Tuning a minibinder against a Halobaculum STAS domain

The target is a STAS domain-containing protein from Halobaculum: MSSTTPNAAPNVDRSRDGTCLRVELSGEFEAADVVTAMARARHVAEDCDAEFGVVVDVREFTARGTALAALGEWETFLRMAGATAVVRVGDDDDAVGGADRRASSIEEAERMISQ

The starting binder has 94 residues: SIEELRKRAYELASELFKRAKEEDDNNGFLIAVAAKEIVKGEDVEELEKIHEDLVKALEERDPEFAKEIVEVGKKGTVESFLEAALESAEYLLN

Predicted structure:
Amino acid sequence: MSSTTPNAAPNVDRSRDGTCLRVELSGEFEAADVVTAMARARHVAEDCDAEFGVVVDVREFTARGTALAALGEWETFLRMAGATAVVRVGDDDDAVGGADRRASSIEEAERMISQ
Amino acid sequence: SIEELRKRAYELASELFKRAKEEDDNNGFLIAVAAKEIVKGEDVEELEKIHEDLVKALEERDPEFAKEIVEVGKKGTVESFLEAALESAEYLLN
């Protein structure tokens, strides 16, 4: 039996109360995969009139090449474009990026966005 | 000087980043990200890896220009990688 490394598997949805956009990045991402995922997140955000925060779940994320840098630049762009906050979930090391804050769970991240 | 080159490369890569986002140019965004990472780097081993990403993104846009950028970075020095980043940003902005 061979094991498989998950391919990049982005998922984008909204929280139940509509205050958060959840972006789940699962698998092994190159920078182009990050761009595709964040473009999808942008389209979801553009369909919404209300302000919202962004939760970026990186608990199962592996970055290759410049993928982590691409993520940070995109997170910064979201903040500049009006996201109320950008919170990463699962980034346990001191990795740097464009997120405002880091959280250990989705629930914690959503509380940070609510204040 | 290297510092002048960093400043100029940073300015052009930042302009490219903004233009790429305004025009939904995902390939230009990737080139800008690689160029900005090169501007920040001082470790030639890390810079070589980022240069490879820059070339990969350029190959999608213009394979012949990508070959020129491979040659620009051939020395493997911080300065050569900065020149590659600068020329790539200039190419896309003009």
């Amino acid at each position: 039996m061979s094991s498989t490394t998950p391919n990049a598997a982005p998922n984008v949805d909204r929280s139940r109360d509509g205050t958060c956009l959840r972006v789940e990045l699962s698998g092994e991402f190159e920078a182009a995969d990050v761009v595709t995922a964040m473009a999808r997140a942008r389209h979801v955000a553009e369909d919404c009139d209300a302000e919202f925060g962004v939760v970026v779940d990186v608990r199962e994320f592996t970055a290759r090449g410049t993928a982590l840098a691409a993520l940070g630049e995109w997170e910064t762009f979201l903040r500049m474009a009006g996201a109320t906050a950008v919170v990463r979930v699962g980034d346990d090391d001191d990795a740097v990026g464009g997120a405002d804050r880091r959280a250990s769970s989705i629930e914690e991240a959503e509380r940070m966005i609510s204040q | 000087s290297i510092e002048e080159l960093r400043k100029r490369a940073y300015e052009l890569a930042s302009e490219l980043f903004k233009r790429a986002k305004e025009e939904d140019d995902n390939n230009g965004f990737l080139i800008a990200v690689a160029a900005k990472e090169i501007v920040k780097g001082e470790d030639v081993e890390e810079l070589e890896k980022i240069h490879e990403d820059l070339v990969k993104a350029l190959e999608e846009r213009d394979p012949e220009f990508a070959k020129e950028i491979v040659e620009v970075g051939k020395k493997g020095t911080v300065e050569s990688f900065l020149e590659a980043a600068l020329e790539s940003a200039e190419y896309l902005l003009n």

The site spans two target helices, one bearing A31, A32, V35, M38 and R42, the other A69, A70, E73, W74 and F77, along with target loop residues E30, G65 and T66. The binder faces it with its first three helices. All structures and binding outcomes here are computed rather than measured. Each candidate is made by mutating the best design so far and is compared with it.

1. Does the F17L candidate gain or lose affinity for the target? It is predicted to gain a great deal. In the binder's first helix, leucine rests against target E73 as phenylalanine does, while binder K21 adds a hydrogen bond to that glutamate's backbone. The smaller side chain may let the helix settle more snugly. F17L is carried forward.

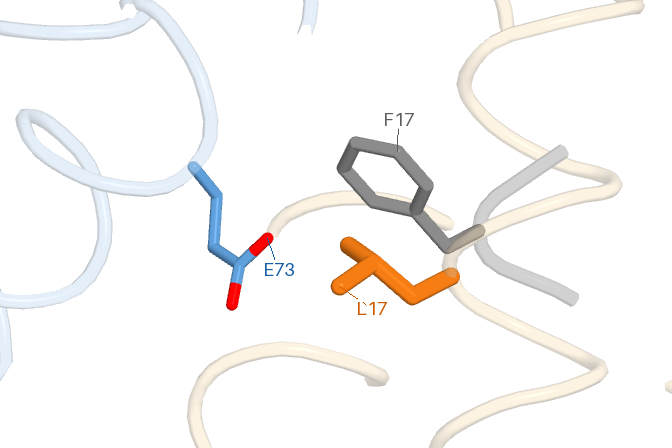
F17L beside target E73, with the old side chain gray, the new one orange and the target blue. In every panel, a dashed line is a polar contact in that particular model; the text goes by what most predictions agree on, which may be fewer bonds.

2. True or false: with F29E, the binder holds the target less well than the best design so far? True, in the prediction. The second-helix phenylalanine touches target V35, M38, A70 and E73. Glutamate keeps only V35 of these and hydrogen bonds to target W74, while binder D53 loses its hydrogen bonds to target T66. A charge probably suits this largely nonpolar patch poorly, and F29 stays.

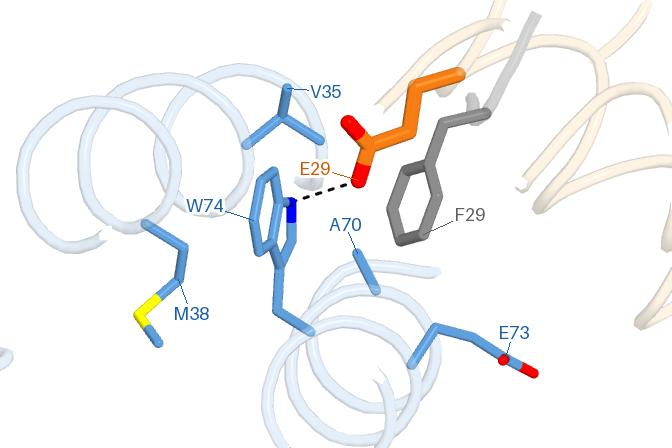
F29E with target V35, M38, A70, E73 and W74.

3. Would E37R tighten or loosen the grip on the target? It is predicted to loosen it sharply. Binder E37, in the second helix, lies against target T66 and A69. With arginine, the binder cannot be placed reliably, so its contacts are unknown. Greater length or reversed charge could be responsible, and E37 stays.

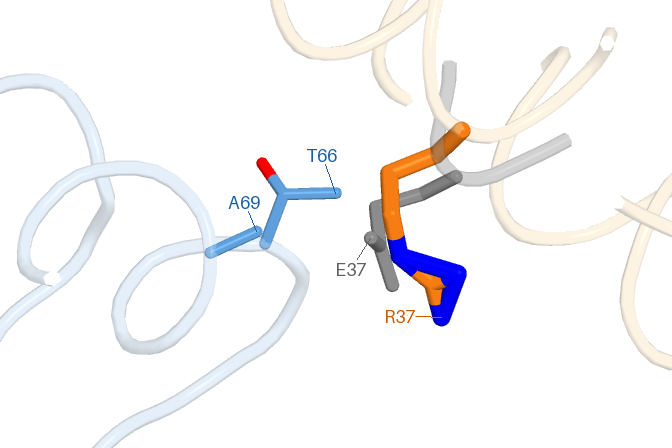
E37R with target T66 and A69.

4. How, does F29V change binding? It erodes predicted binding. Valine reaches target V35 but loses the ring's contacts with target M38, A70 and E73. Being nonpolar is apparently not enough without the size to span the patch, so the mutation is dropped.

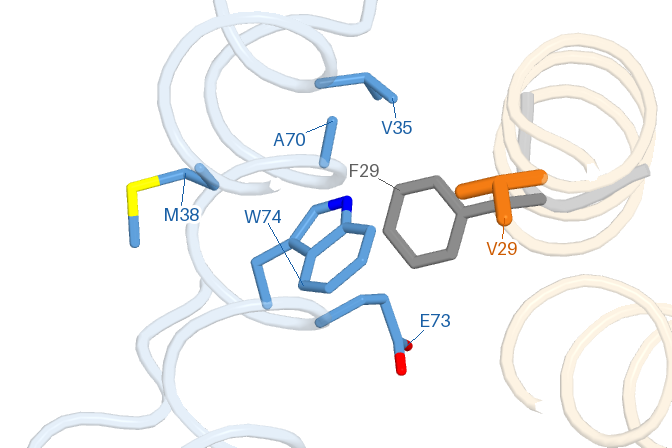
F29V among target V35, M38, A70, E73 and W74.

5. If you try L17K and E37K together, what do you anticipate for binding? A steep decline is predicted. Lysines replace the leucine against target E73 and the glutamate against target T66 and A69, and no dependable arrangement of the complex emerges. Either new positive charge could be at fault, and neither is kept.

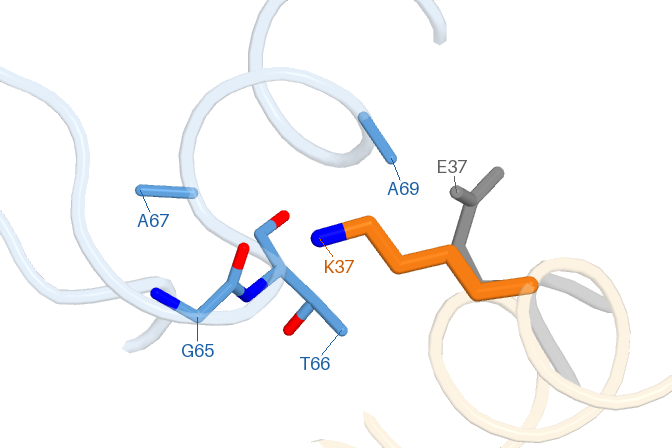
E37K, overlaid on the earlier design's pose, with target G65, T66, A67 and A69.

6. Does the D24Q candidate gain or lose affinity? Neither; predicted affinity is about the same. Binder D24, in the loop after the first helix, forms a salt bridge with target R42. Neutral glutamine simply leans against that arginine, suggesting that the charge pairing adds little. D24 stays.

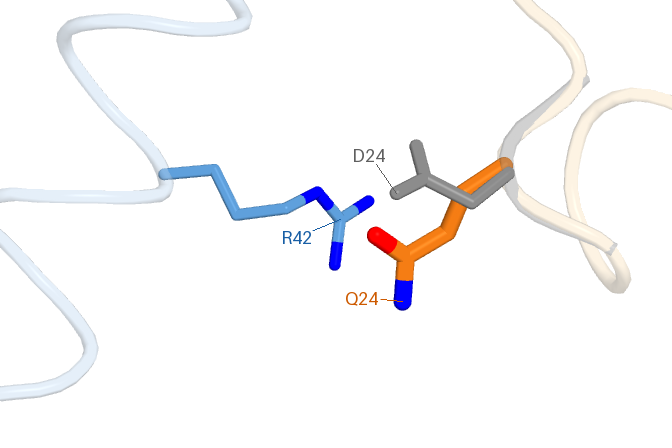
D24Q beside target R42.

7. True or false: with D24W, the binder no longer binds as well? False; it is expected to bind about equally well. Tryptophan trades the salt bridge for packing against target R42 and F77. This loop position seems to accept a bulky ring without profiting from it, so D24 remains.

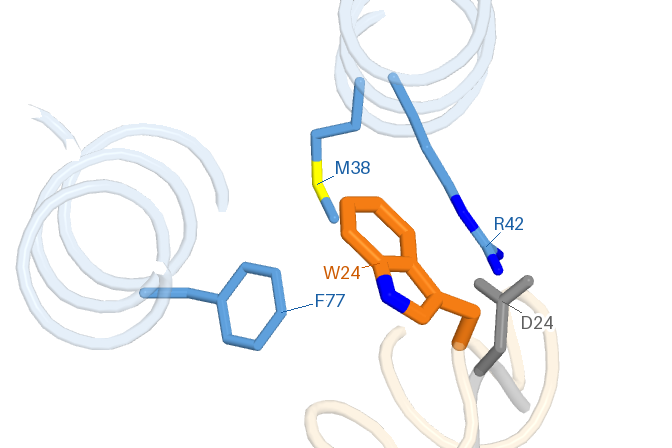
D24W with target M38, R42 and F77.

8. Would I50W with D53S tighten or loosen the grip? The modelled grip loosens greatly. In the binder's third helix, I50 touches target T66, and D53 hydrogen bonds to that threonine's backbone and side chain. The candidate has no trustworthy placement. Tryptophan may crowd the target loop, or serine may fall short of it, but the effects cannot be separated. Both are discarded.

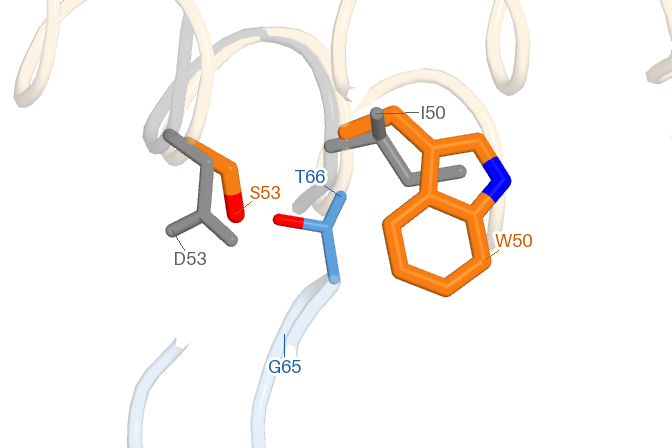
I50W and D53S with target G65 and T66.

9. Briefly, what does F29L do to binding? It weakens it, in the prediction. Leucine touches target W74 in place of target V35, M38, A70 and E73. Like valine, it seems unable to cover the surface that a broad, flat ring covers, so F29 is retained.

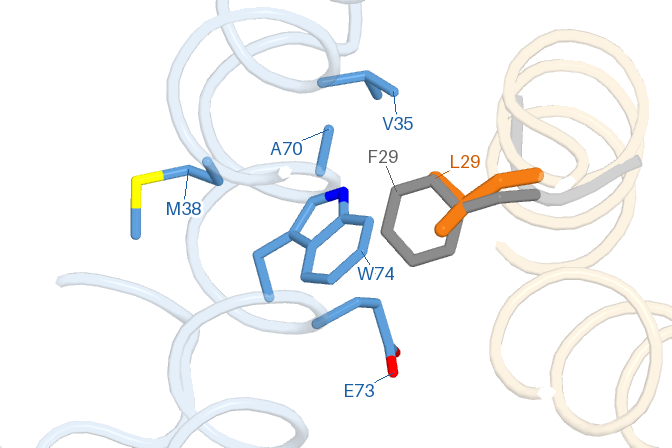
F29L with target V35, M38, A70, E73 and W74.

10. If you try L86A, what outcome do you expect? Essentially no change in computed binding. Neither side chain makes lasting contact with the target from the binder's fifth helix. Elsewhere, target T66 loses its contact with binder I50 and its side-chain hydrogen bond to binder D53, at no evident cost. L86 stays.

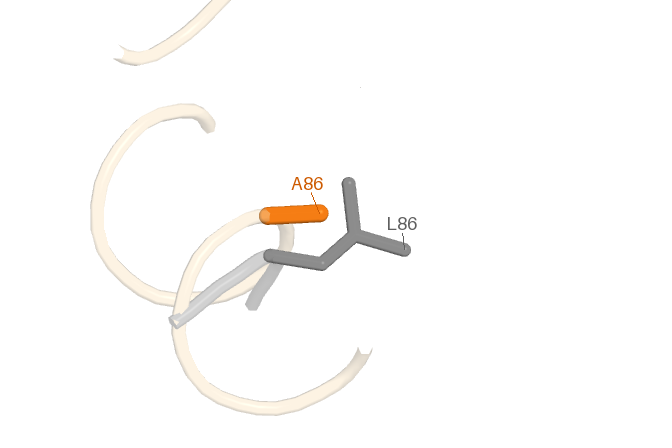
L86A, with no target residue near enough to draw.

11. Does the D53E candidate gain or lose affinity? It gains predicted affinity. Glutamate preserves aspartate's hydrogen bonds to the backbone and side chain of target T66 and adds packing against target G65 and T66. Its extra methylene probably lets it lie along the loop while offering the same acidic group. D53E joins F17L.

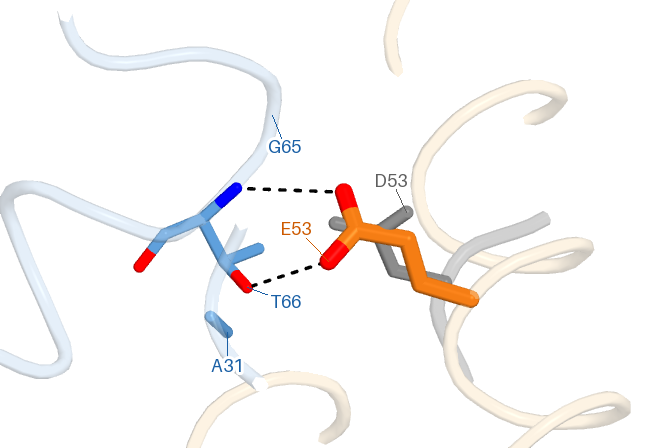
D53E with target A31, G65 and T66.

12. True or false: with L30V, binding falls below that of the best design so far? False; modelled binding is about level. From the second helix, valine meets target A31, A32 and V35 just as leucine does, while binder F29 exchanges target M38 for W74. A smaller nonpolar residue appears sufficient, but offers no advantage, so L30 stays.

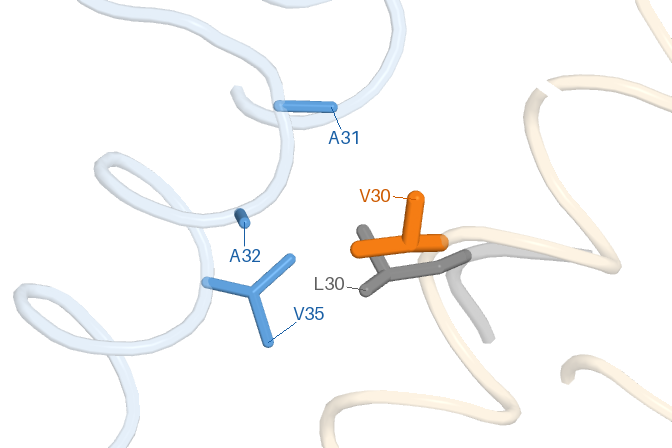
L30V with target A31, A32 and V35.

13. Would E37T tighten or loosen the grip? It is expected to loosen it severely. Glutamate's packing against target T66 and A69 is lost, and the binder sits differently, with threonine only grazing target A31, V35, T66 and A70. Since arginine also fares badly, glutamate's particular shape or charge may help position the binder, though the contacts do not reveal which. E37 remains.

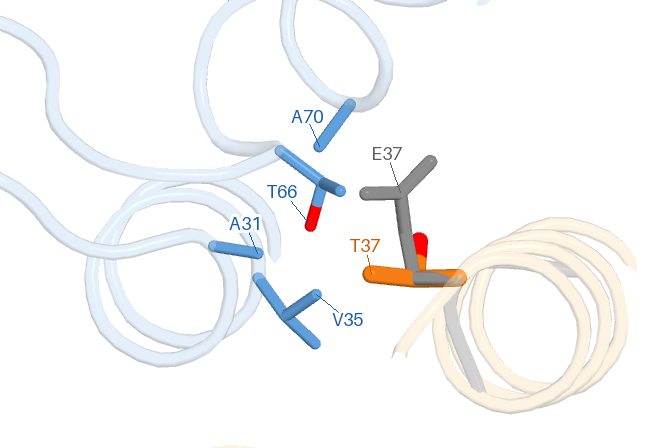
E37T, with the earlier binder overlaid on the candidate's pose, near target A31, V35, T66 and A70.

14. How do K21G and A34I together change binding? They boost predicted binding. Binder K21 touches target E73 and F77, with a salt bridge and a backbone hydrogen bond to the former; glycine merely brushes F77. Binder position 34 hardly reaches target T66 before or after. Meanwhile, binder N26 gains a hydrogen bond to target R42, binder V33 meets target E73, and binder F29 leaves target V35 and A70. These shifts do not clearly explain the gain, and neither mutation can be credited alone. Both are carried forward.

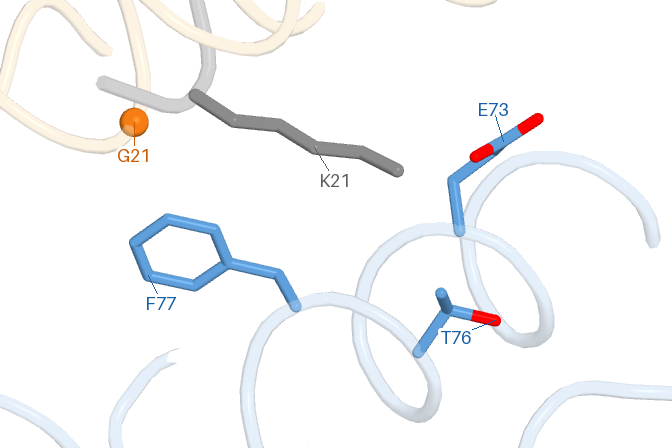
K21G with target E73, T76 and F77.

15. If you try F29L in this updated binder, what do you anticipate? A large decline in predicted binding. Phenylalanine now lies against target M38, E73 and F77, whereas leucine reaches only target V35. The penalty is greater than before, perhaps because the ring matters more with binder K21 gone. F29 stays.

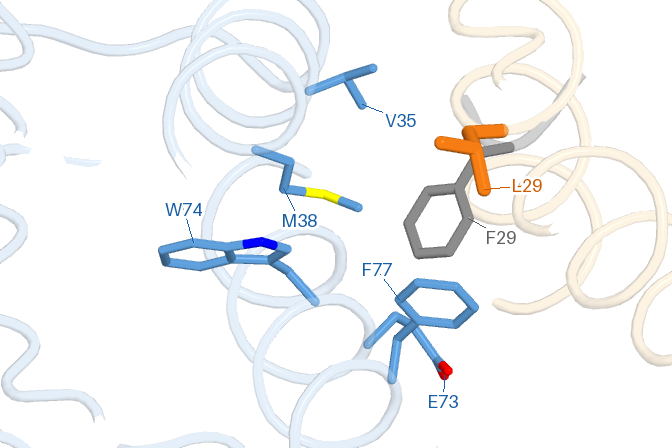
F29L with target V35, M38, E73, W74 and F77.

16. Does the candidate with L17Y and E22R gain or lose affinity? It loses predicted affinity. Tyrosine keeps leucine's contact with target E73 and adds a hydrogen bond to its backbone, while binder position 22 only skims target F77 either way. Binder N26 loses its bond to target R42, and binder V33 leaves target A69. A ring at binder position 17 may again hinder the fit, but E22R could contribute. Neither is kept.

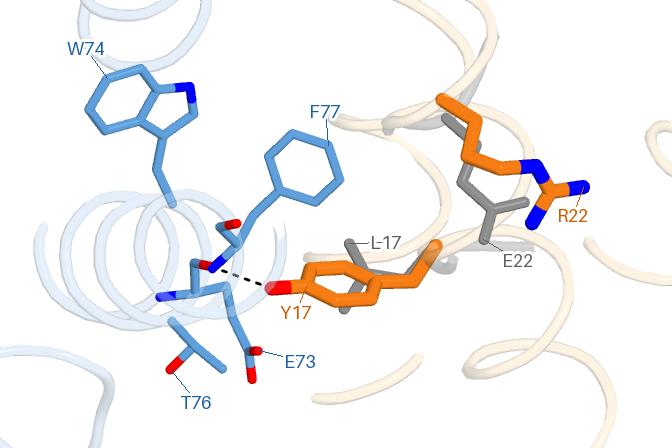
L17Y and E22R with target E73, W74, T76 and F77.

The best design overall is candidate 14, which carries F17L, K21G, A34I and D53E and is predicted to bind far better than the start: SIEELRKRAYELASELLKRAGEEDDNNGFLIAVIAKEIVKGEDVEELEKIHEELVKALEERDPEFAKEIVEVGKKGTVESFLEAALESAEYLLN

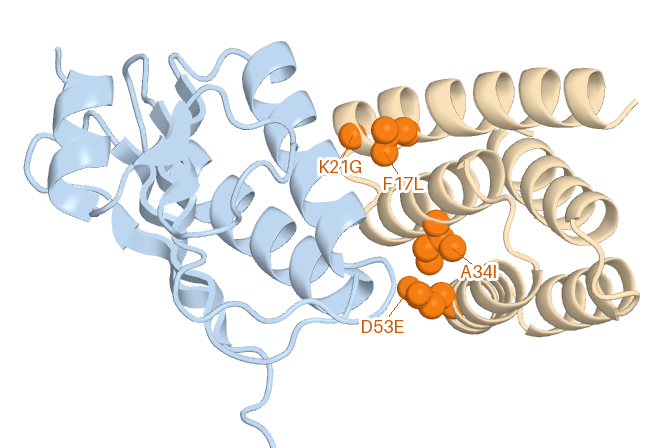
The final complex, with the target pale blue, the binder pale orange and side chains that differ from the start as orange spheres.

Against this target, the predictions favor phenylalanine at binder position 29 to span the two target helices, and leucine at binder position 17 against target E73. They also favor glutamate at binder position 37, beside target T66 and A69, and at 53, where it hydrogen bonds to target T66. Glycine at binder position 21 and isoleucine at 34 are supported only as a pair.

Binder position 30 accepts leucine or valine, and 24 accepts aspartate, glutamine or tryptophan. Binder N26, V33 and I50 complete the modelled interface, with salt bridges from binder K36 to target E73 and binder K56 to target E30, though none of these is varied alone. The predictions argue against glutamate or smaller aliphatic residues at binder position 29, arginine or threonine at 37, and the pairs L17K with E37K, I50W with D53S, and L17Y with E22R.